# Antibody mutations against an RNA-binding S4 domain-containing protein

The target was an RNA-binding S4 domain-containing protein from an unclassified Catenovulum, possibly a single domain of that protein.

Target sequence (residues cited without a prefix): MNIIVIKQQPIELYKLLKLEALVYGGGEAKMVIADGLVKLNGRTETQKRKKILAGDIIEFNGESFQVELAPDTELTADDLAEVERIKQLRQIEPAEPTTQTAKKPKRRPIQF

Starting antibody Fv (heavy chain H: and light chain L:, each numbered sequentially): VH: EVQLQESGTELVKPGASVKISCKASGYTFTSSTIHWVKQRPEQGLEWIGYIYLYSGHTKYNEKFKVKATLTADQSSSTAYMQLNSLTSEDSAVYFCKRIILRKIPREYWGQGTTLTVSS VL: DIELTQSPSSLSASLGGKVTITCKASQDIENELGWYQHKPGKGPRLLIHYTSALQPGIPSRFRGSGSGRDYSFSISNLEGGDIATYYCLQWWDPQTFGGGTKLEIK

Backbone model:
């Protein structure tokens, strides 16, 4: 398991791939995410701007990366609230995508 | 260290197919896209597409999506490009290139495969 | 599709001189543009990555700059070994080469 250390959270998935030199640039990051080559916490993720937090596991190109927050990182109050909101949304998301939509286009989860 | 060996010159008839190889050495599964580039004297360089050697996943320039098929054999570290329904417009030098992502991305190029399509 | 308009298509310059080549993209490409040297009988060679970053082993007389849609490449203190065709390449979506610039040195 490789470690990615971030100094800010949340961070967008495509920016993470670019900063860690897992892709040649942001254009490639967008394409590989859209094409389903990236997993977030065991699930294929296709949204390039998906928010990534410390504790997340990214799988790409046969390797796994655990995201960790740098020691002594100070997050703003807004960032802390956003992190908490994301954690809560993840707890309520359906486990199986097929129950969400045989008929619907992909949609963002309902916010609280 | 990292080397790319392409197949040699090909002379083929119109309407045939050809399969060009690009054998890579000195890298691991995790470091691995192979890109293909077409070079003609008056048209310059054209990007054809890439393949991830680990997964076999491909992306194509729309212009080449029907003309070219990219494949890979991980056990021999060889990428292939098949060109179908050959015409004189396909006569060109075809390069493979490998991108290895480290702190600074590095590019390695094959020597080129000259394809001549003639009656 | 992103178009790269590379100018000029050809150049002639003196040893020890300087040349500048431009590349204009049809849209913002976020600095995802490189410069390549291509000599007959060889594969292309990446000189400059990500607008301005020299590849290892490339002399500092090669320079790149730009942003947005507008990019420049220059060679100072021209040497005979610089005779080549030069290309810009964008990789923002998906990849496109410029039309090339053939450099001759008198």
């Amino acid at each position: 398991m490789n470690i990615i250390v971030i100094k800010q959270q949340p961070i967008e998935l495509y920016k993470l791939l670019k900063l860690e030199a897992l892709v040649y640039g942001g254009g490639e990051a967008k394409m590989v995410i859209a094409d389903g080559l990236v997993k977030l916490n065991g699930r294929t993720e296709t949204q390039k701007r998906k928010k990534i937090l410390a504790g997340d596991i990214i799988e790409f190109n046969g390797e796994s990366f655990q995201v960790e927050l740098a020691p002594d990182t100070e997050l703003t109050a807004d960032d802390l609230a956003e992190v908490e909101r994301i954690k809560q949304l993840r707890q309520i998301e359906p486990a199986e995508p097929t129950t969400q939509t045989a008929k619907k286009p992909k949609r963002r989860p309902i916010q609280f | 260290e990292v080397q790319l060996q392409e197949s040699g010159t090909e002379l083929v008839k119109p309407g045939a197919s050809v399969k060009i190889s690009c054998k890579a050495s000195g890298y691991t599964f995790t470091s691995s896209t192979i890109h293909w580039v077409k070079q003609r004297p008056e048209q310059g360089l054209e990007w054809i597409g890439y393949i991830y050697l680990y997964s076999g996943h491909t992306k194509y320039n729309e212009k080449f999506k029907v003309k070219a098929t990219l494949t890979a054999d991980q056990s021999s570290s060889t990428a292939y490009m098949q060109l179908n329904s050959l015409t004189s417009e396909d006569s060109a030098v075809y390069f493979c290139k490998r991108i290895i992502l480290r702190k600074i991305p590095r590019e390695y190029w094959g020597q080129g495969t000259t394809l001549t399509v003639s009656s | 599709d992103i178009e790269l308009t590379q100018s000029p298509s050809s150049l002639s310059a003196s040893l020890g001189g300087k040349v500048t080549i431009t590349c204009k993209a049809s849209q913002d490409i976020e600095n995802e543009l490189g410069w390549y040297q291509h000599k007959p009988g060889k594969g292309p060679r990446l000189l400059i990555h990500y607008t301005s970053a020299l590849q290892p082993g490339i002399p500092s007389r090669f320079r790149g700059s730009g942003s947005g849609r507008d990019y420049s490449f220059s060679i100072s203190n021209l040497e005979g070994g610089d005779i080549a065709t030069y290309y810009c390449l964008q990789w923002w979506d998906p990849q496109t080469f410029g039309g090339g610039t053939k450099l001759e040195i008198k």

Every structure and effect reported here came from a computational prediction, not a measurement.

## The light chain and CDR-H2

Trial 1 introduced L:H49V at a framework histidine that lay against the target's Tyr24 and hydrogen-bonded to it. The variant was expected to bind about as tightly as the starting design. Valine only grazed Tyr24, and L:Tyr50 lost its packing with Lys18, so neither that packing nor the histidine's hydrogen bond appeared essential.

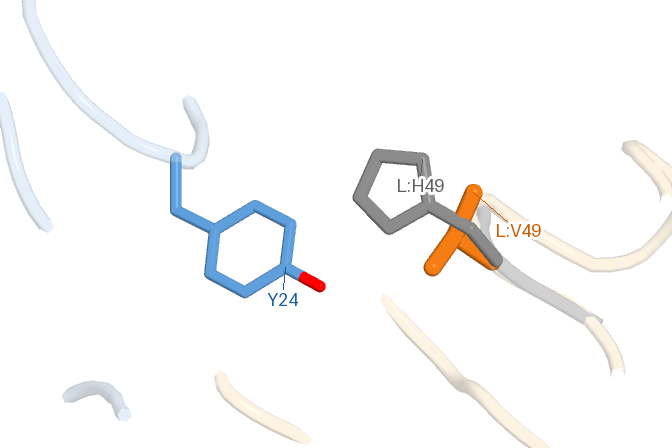
L:H49V beside Tyr24, with the old side chain in gray, the new one in orange and the target in blue. Here and below, any dashes link polar atoms that lie close in one sampled model; only those that persist from model to model count as bonds in the text.

Trial 2 made H:H57Y in CDR-H2, where histidine hydrogen-bonded to Asp35 and touched both Asp35 and Leu37. With this mutation in place, predicted affinity rose. Tyrosine preserved those interactions and also reached Val32. Its longer aromatic side chain probably covered more nonpolar surface while still offering the aspartate a hydrogen-bond donor. This variant became the best design so far.

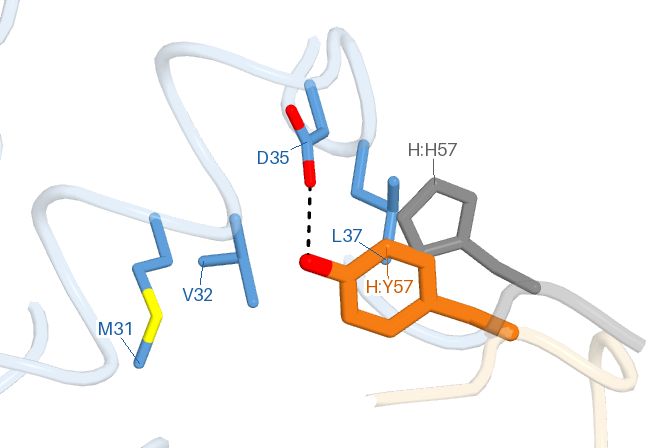
H:H57Y with target residues Met31, Val32, Asp35 and Leu37.

Trial 3 tested H:Y54A, removing a CDR-H2 ring that rested on Asn61 and Gly62. Modelled binding after the mutation was essentially unchanged. Alanine made only marginal contact with Asn61, and L:Tyr50 no longer packed against Lys18, but H:Ser55 gained a hydrogen bond to Asn61. The ring either contributed little or was compensated by its neighbor. The mutation was not kept.

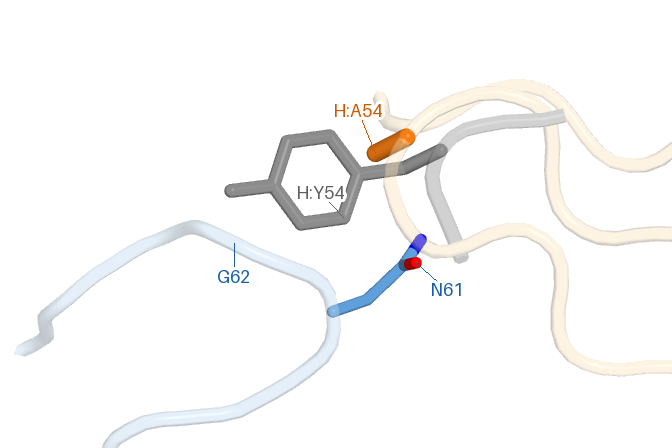
H:Y54A next to target residues Asn61 and Gly62.

In trial 4, L:Q95F replaced a CDR-L3 glutamine that just brushed Tyr24. Predicted binding came out about equal to that of the best design so far. Phenylalanine did settle against Tyr24, but several binder side chains already surrounded that ring, and another may have had little to add. Glutamine was retained.

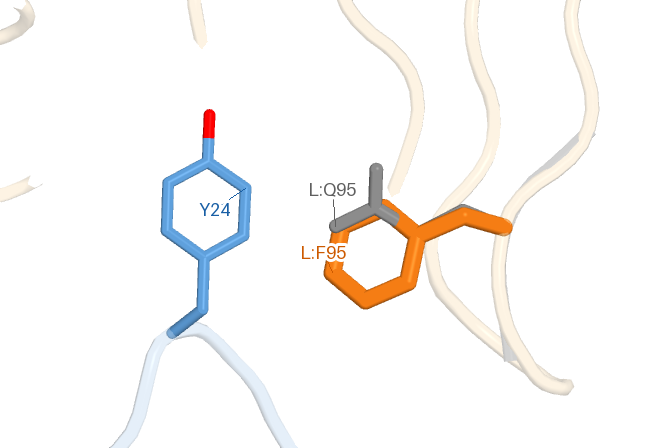
L:Q95F near the target's Tyr24.

## The heavy-chain loops

Trial 5 applied H:L101S to a CDR-H3 leucine that lay along Ala21, Leu22, Val23 and Tyr24. The variant behaved in the prediction as a severely compromised binder and was discarded. Serine reached only Leu22 and Val23, and the antibody sat differently on the target. H:Tyr57 left Val32, L:Trp92 left Gly26, and L:Glu32 lost its hydrogen bond to the Gly27 backbone. New contacts, including a salt bridge between L:Glu30 and Lys30, did not compensate. A small polar side chain was probably a poor match for this hydrophobic stretch, where leucine seemed to anchor the antibody.

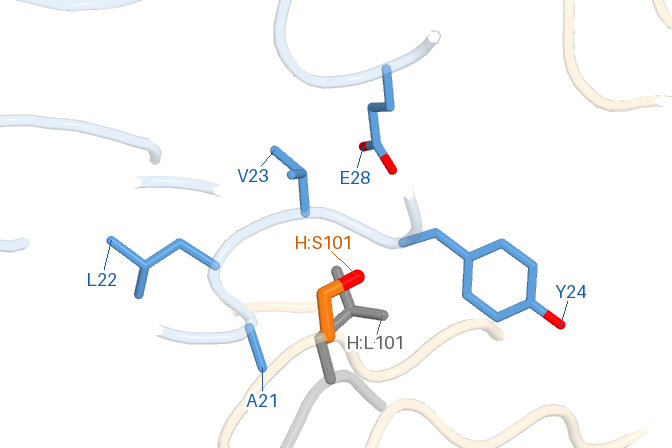
H:L101S with target residues Ala21, Leu22, Val23, Tyr24 and Glu28.

Trial 6 introduced H:Y50R at a CDR-H2 tyrosine in faint contact with Glu28 and Met31. The variant was expected to bind about as tightly as the best design so far. Arginine formed a salt bridge with Glu28, and H:Lys97 gained a hydrogen bond to Tyr24. However, the salt bridge from H:Lys59 to Asp35 disappeared, as did packing at Val32 and Ala21. Gains and losses may have cancelled, and the mutation was not adopted.

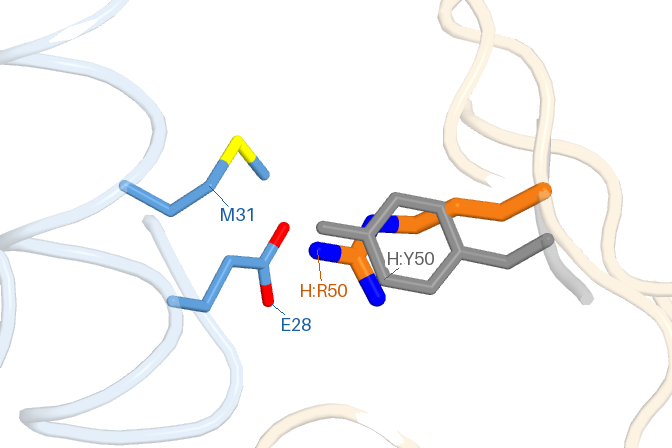
H:Y50R beside target residues Glu28 and Met31.

Trial 7 returned to the tyrosine over Asn61 and Gly62 with H:Y54R. When arginine was placed there, predicted affinity held steady. It kept both contacts and added a salt bridge to Glu63, while H:Ser55 again hydrogen-bonded to Asn61. Since alanine, tyrosine and arginine performed alike, this position was probably peripheral, where water would weaken an ion pair. Tyrosine stayed.

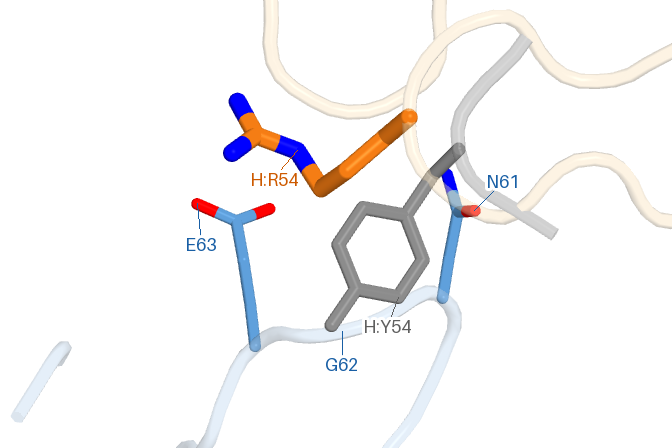
H:Y54R with target residues Asn61, Gly62 and Glu63.

Trial 8 made H:T30Q in CDR-H1, where threonine touched Glu63 and shared a backbone hydrogen bond with Asn61. Computed binding after the mutation remained about the same. Glutamine lost both interactions and only skimmed Asn61, further suggesting that this edge of the site mattered little. The mutation was set aside.

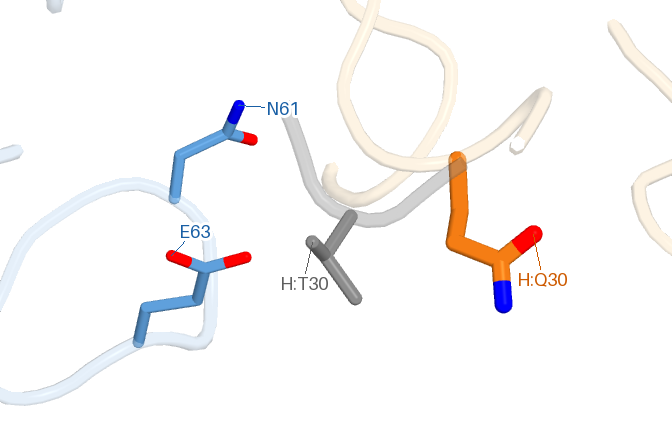
H:T30Q near target residues Asn61 and Glu63.

In trial 9, H:P105I replaced a CDR-H3 proline that sat against Tyr24. Predicted binding came out stronger than for the best design so far. Isoleucine kept Tyr24 and took over the Ala21 contact from H:Leu101. H:Arg102 also formed a backbone-to-backbone hydrogen bond with Ala21, and H:Tyr50 closed onto Glu28. The branched nonpolar side chain probably fitted this patch better, and removing proline's backbone constraint may have let the loop settle. The mutation was carried forward with H:H57Y.

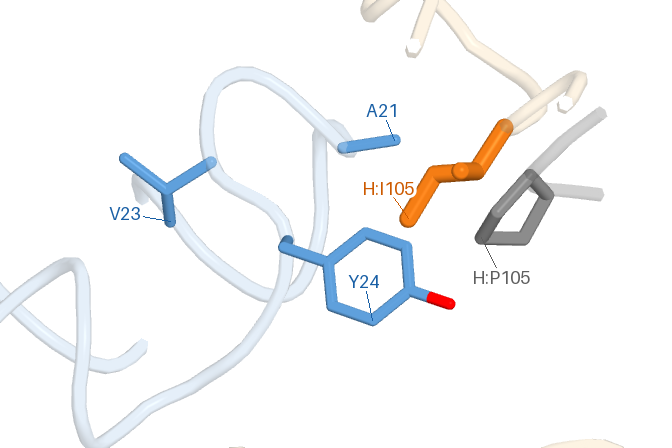
H:P105I with target residues Ala21, Val23 and Tyr24.

## The light-chain loops at Tyr24 to Gly27

Trial 10 tested L:W91S at a CDR-L3 tryptophan that rested against Tyr24. The variant behaved in the model as a weaker binder and was dropped. Serine still touched Tyr24, but the hydrogen bonds from L:Glu32 to Gly27 and from H:Arg102 to Ala21 were lost. The large ring may have offered Tyr24 a broader surface and helped hold the surrounding loops in register.

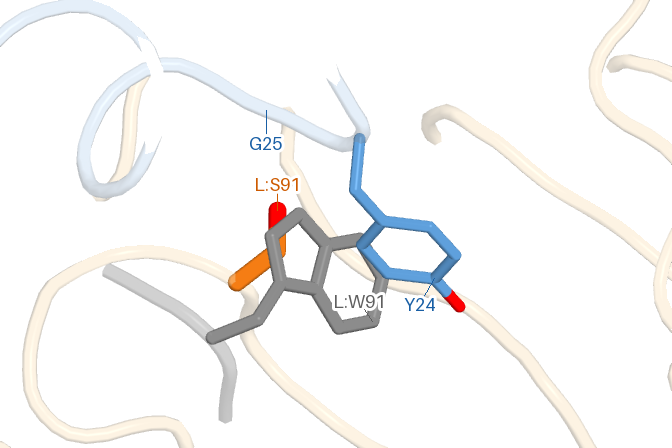
L:W91S beside target residues Tyr24 and Gly25.

Trial 11 exchanged the same tryptophan beside Tyr24 through L:W91Y. The variant was expected to bind about as tightly as the best design so far. Tyrosine contacted both Tyr24 and Gly25, and L:Tyr36 gained a hydrogen bond to Tyr24. Set against the serine result, this suggested a need for a bulky, probably aromatic side chain that either ring could meet. Tryptophan was retained.

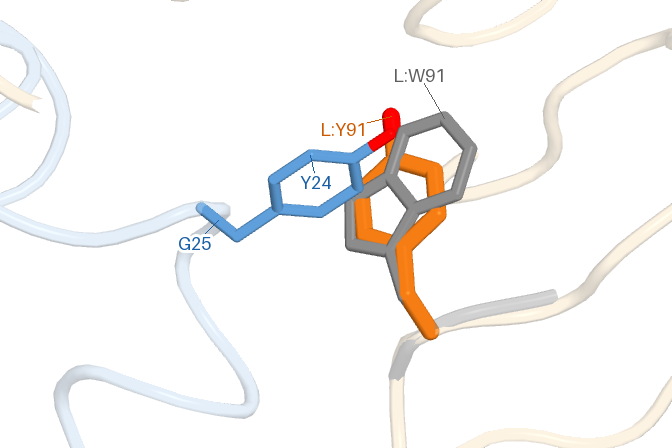
L:W91Y beside target residues Tyr24 and Gly25.

Trial 12 introduced L:E32D in CDR-L1. The glutamate formed a salt bridge with Lys18, lay against Gly25, and hydrogen-bonded to the backbone of Gly26 and Gly27. With aspartate in its place, predicted affinity fell. The shorter acid kept the Lys18, Gly25 and Gly26 interactions but missed Gly27. The antibody also moved on the target, and H:Tyr52 lost Val32. Charge alone was apparently insufficient, and glutamate's extra methylene probably let it span the lysine and the backbone NH groups of the glycines. The mutation was rejected.

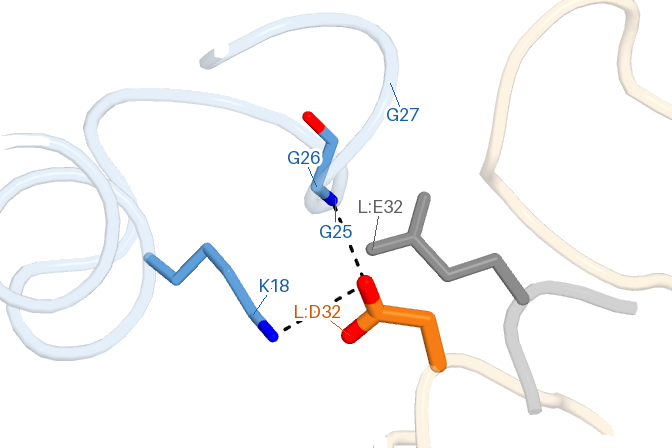
L:E32D with target residues Lys18, Gly25, Gly26 and Gly27.

## Positions across both chains

Trial 13 made H:I104L at a CDR-H3 isoleucine that lightly touched Ala21. Modelled binding after the mutation showed no appreciable change. Leucine made no lasting contact with the target, so this side chain probably played little part in the interface. Isoleucine stayed.

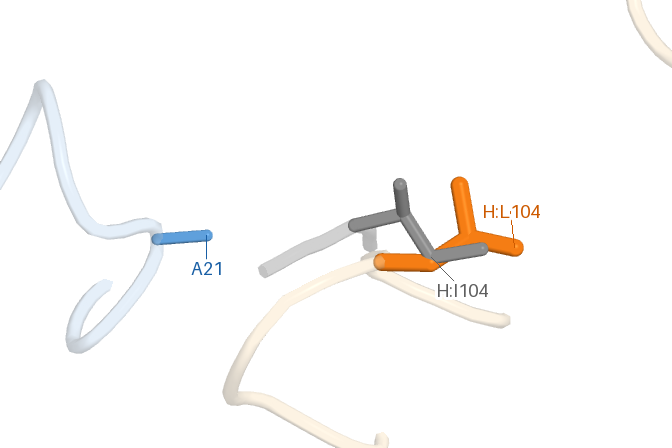
H:I104L near the target's Ala21.

In trial 14, H:Y52H replaced a CDR-H2 tyrosine that hydrogen-bonded to Glu28 and nestled among Glu28, Val32, Phe60 and Asn61. Predicted binding came out weaker than for the best design so far. Histidine kept the hydrogen bond, but its packing was confined to Phe60. The smaller, more polar ring probably underfilled the site, implying that tyrosine's bulk mattered as well as its hydroxyl. The mutation was not kept.

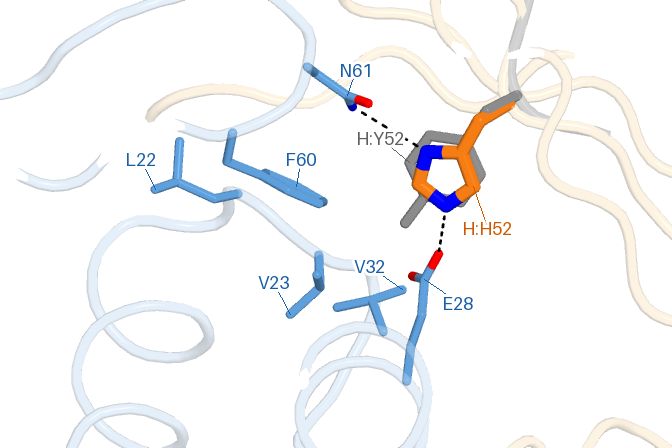
H:Y52H with target residues Leu22, Val23, Glu28, Val32, Phe60 and Asn61.

Trial 15 applied L:E32T to the glutamate linking Lys18 with Gly25, Gly26 and Gly27. The variant behaved in the prediction as a much poorer binder and was discarded. Threonine made only slight contact with Gly26, losing the salt bridge and the backbone hydrogen bonds. Packing of H:Tyr57 with Val32 and of L:Pro94 with Met31 also lapsed. The larger penalty than for aspartate suggested that both charge and reach counted here.

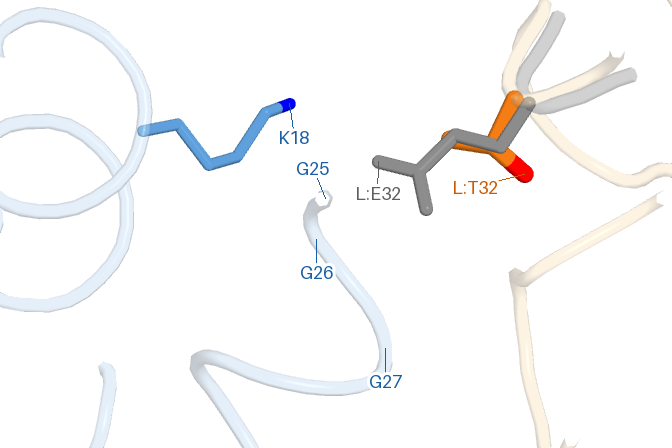
L:E32T with target residues Lys18, Gly25, Gly26 and Gly27.

Trial 16 introduced H:K59W at a CDR-H2 lysine that lay against Met31 and formed a salt bridge with Asp35. The variant was expected to bind more weakly than the best design so far, and lysine was retained. Tryptophan kept Met31 but could not pair with the acid. Light-chain contacts also rearranged, with some gains but with L:Glu32 losing its hydrogen bond to Gly27. The missing charge was a plausible cause, though perhaps not the only one, since trial 6 had tolerated losing the same salt bridge while gaining another.

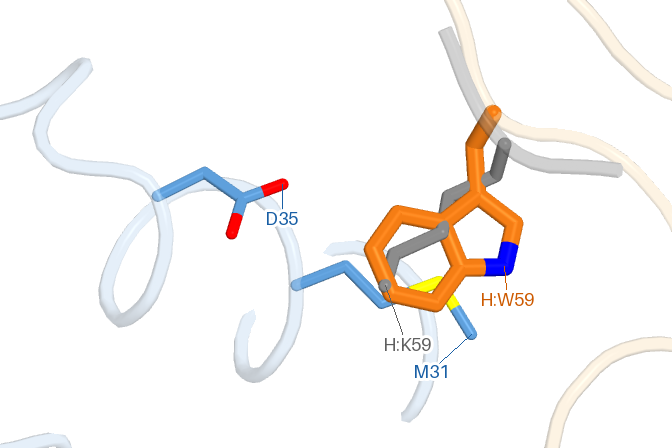
H:K59W beside target residues Met31 and Asp35.

Trial 17 tested L:W91T, again at the tryptophan against Tyr24. When threonine was put there, predicted affinity declined. Like serine, it still touched Tyr24, and L:Glu32 again lost its hydrogen bond to Gly27. This supported the inference that a large ring at this position steadied nearby contacts. The mutation was not adopted.

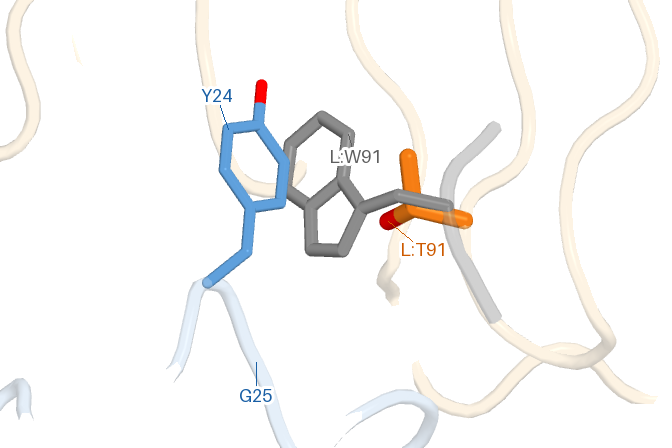
L:W91T beside target residues Tyr24 and Gly25.

## The interface as a whole

The best design overall was that of trial 9, which combined H:H57Y and H:P105I. It was predicted to bind far better than the starting antibody, and its interface was modelled with confidence.

Final sequence: VH: EVQLQESGTELVKPGASVKISCKASGYTFTSSTIHWVKQRPEQGLEWIGYIYLYSGYTKYNEKFKVKATLTADQSSSTAYMQLNSLTSEDSAVYFCKRIILRKIIREYWGQGTTLTVSS VL: DIELTQSPSSLSASLGGKVTITCKASQDIENELGWYQHKPGKGPRLLIHYTSALQPGIPSRFRGSGSGRDYSFSISNLEGGDIATYYCLQWWDPQTFGGGTKLEIK

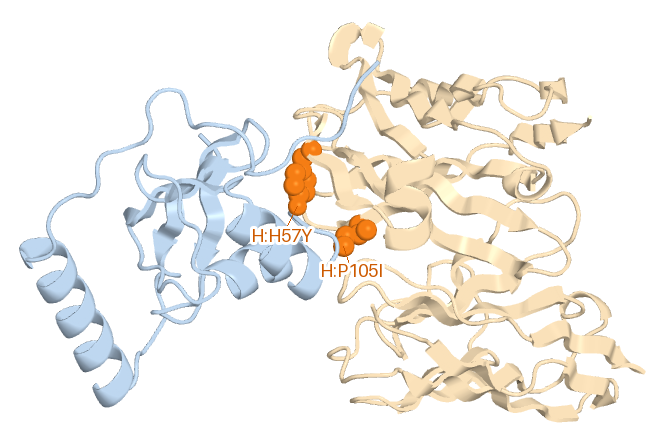
The final complex, with the target in pale blue, the binder in pale orange and the side chains that differ from the start as orange spheres.

On this target, the predictions favored nonpolar cover for the stretch from Ala21 to Tyr24. That meant leucine at H:101, isoleucine at H:105, and an aromatic ring, tryptophan or tyrosine, at L:91. Beside this patch, they favored glutamate at L:32, long enough to pair with Lys18 and accept backbone hydrogen bonds from Gly26 and Gly27. The bond to Gly27 was lost in all but one of the variants predicted to be weaker, although that association did not establish a cause.

On the surface formed by Glu28, Met31, Val32, Asp35, Leu37 and Phe60, the predictions favored side chains that combined nonpolar packing with a polar partner for the target's acids. Tyrosine served better than histidine at both H:52 and H:57, and lysine better than tryptophan at H:59.

The changes to avoid, by these predictions, were small polar residues at H:101 or L:91, a shorter or uncharged residue at L:32, a smaller ring at H:52, and a bulky neutral residue at H:59. The substitutions tried at H:30, H:50, H:54, H:104, L:49 and L:95 made little difference, even when they added a salt bridge or an aromatic contact. The predicted gains came from extending nonpolar contact to Val32 and around Ala21 while keeping the main polar anchors in place.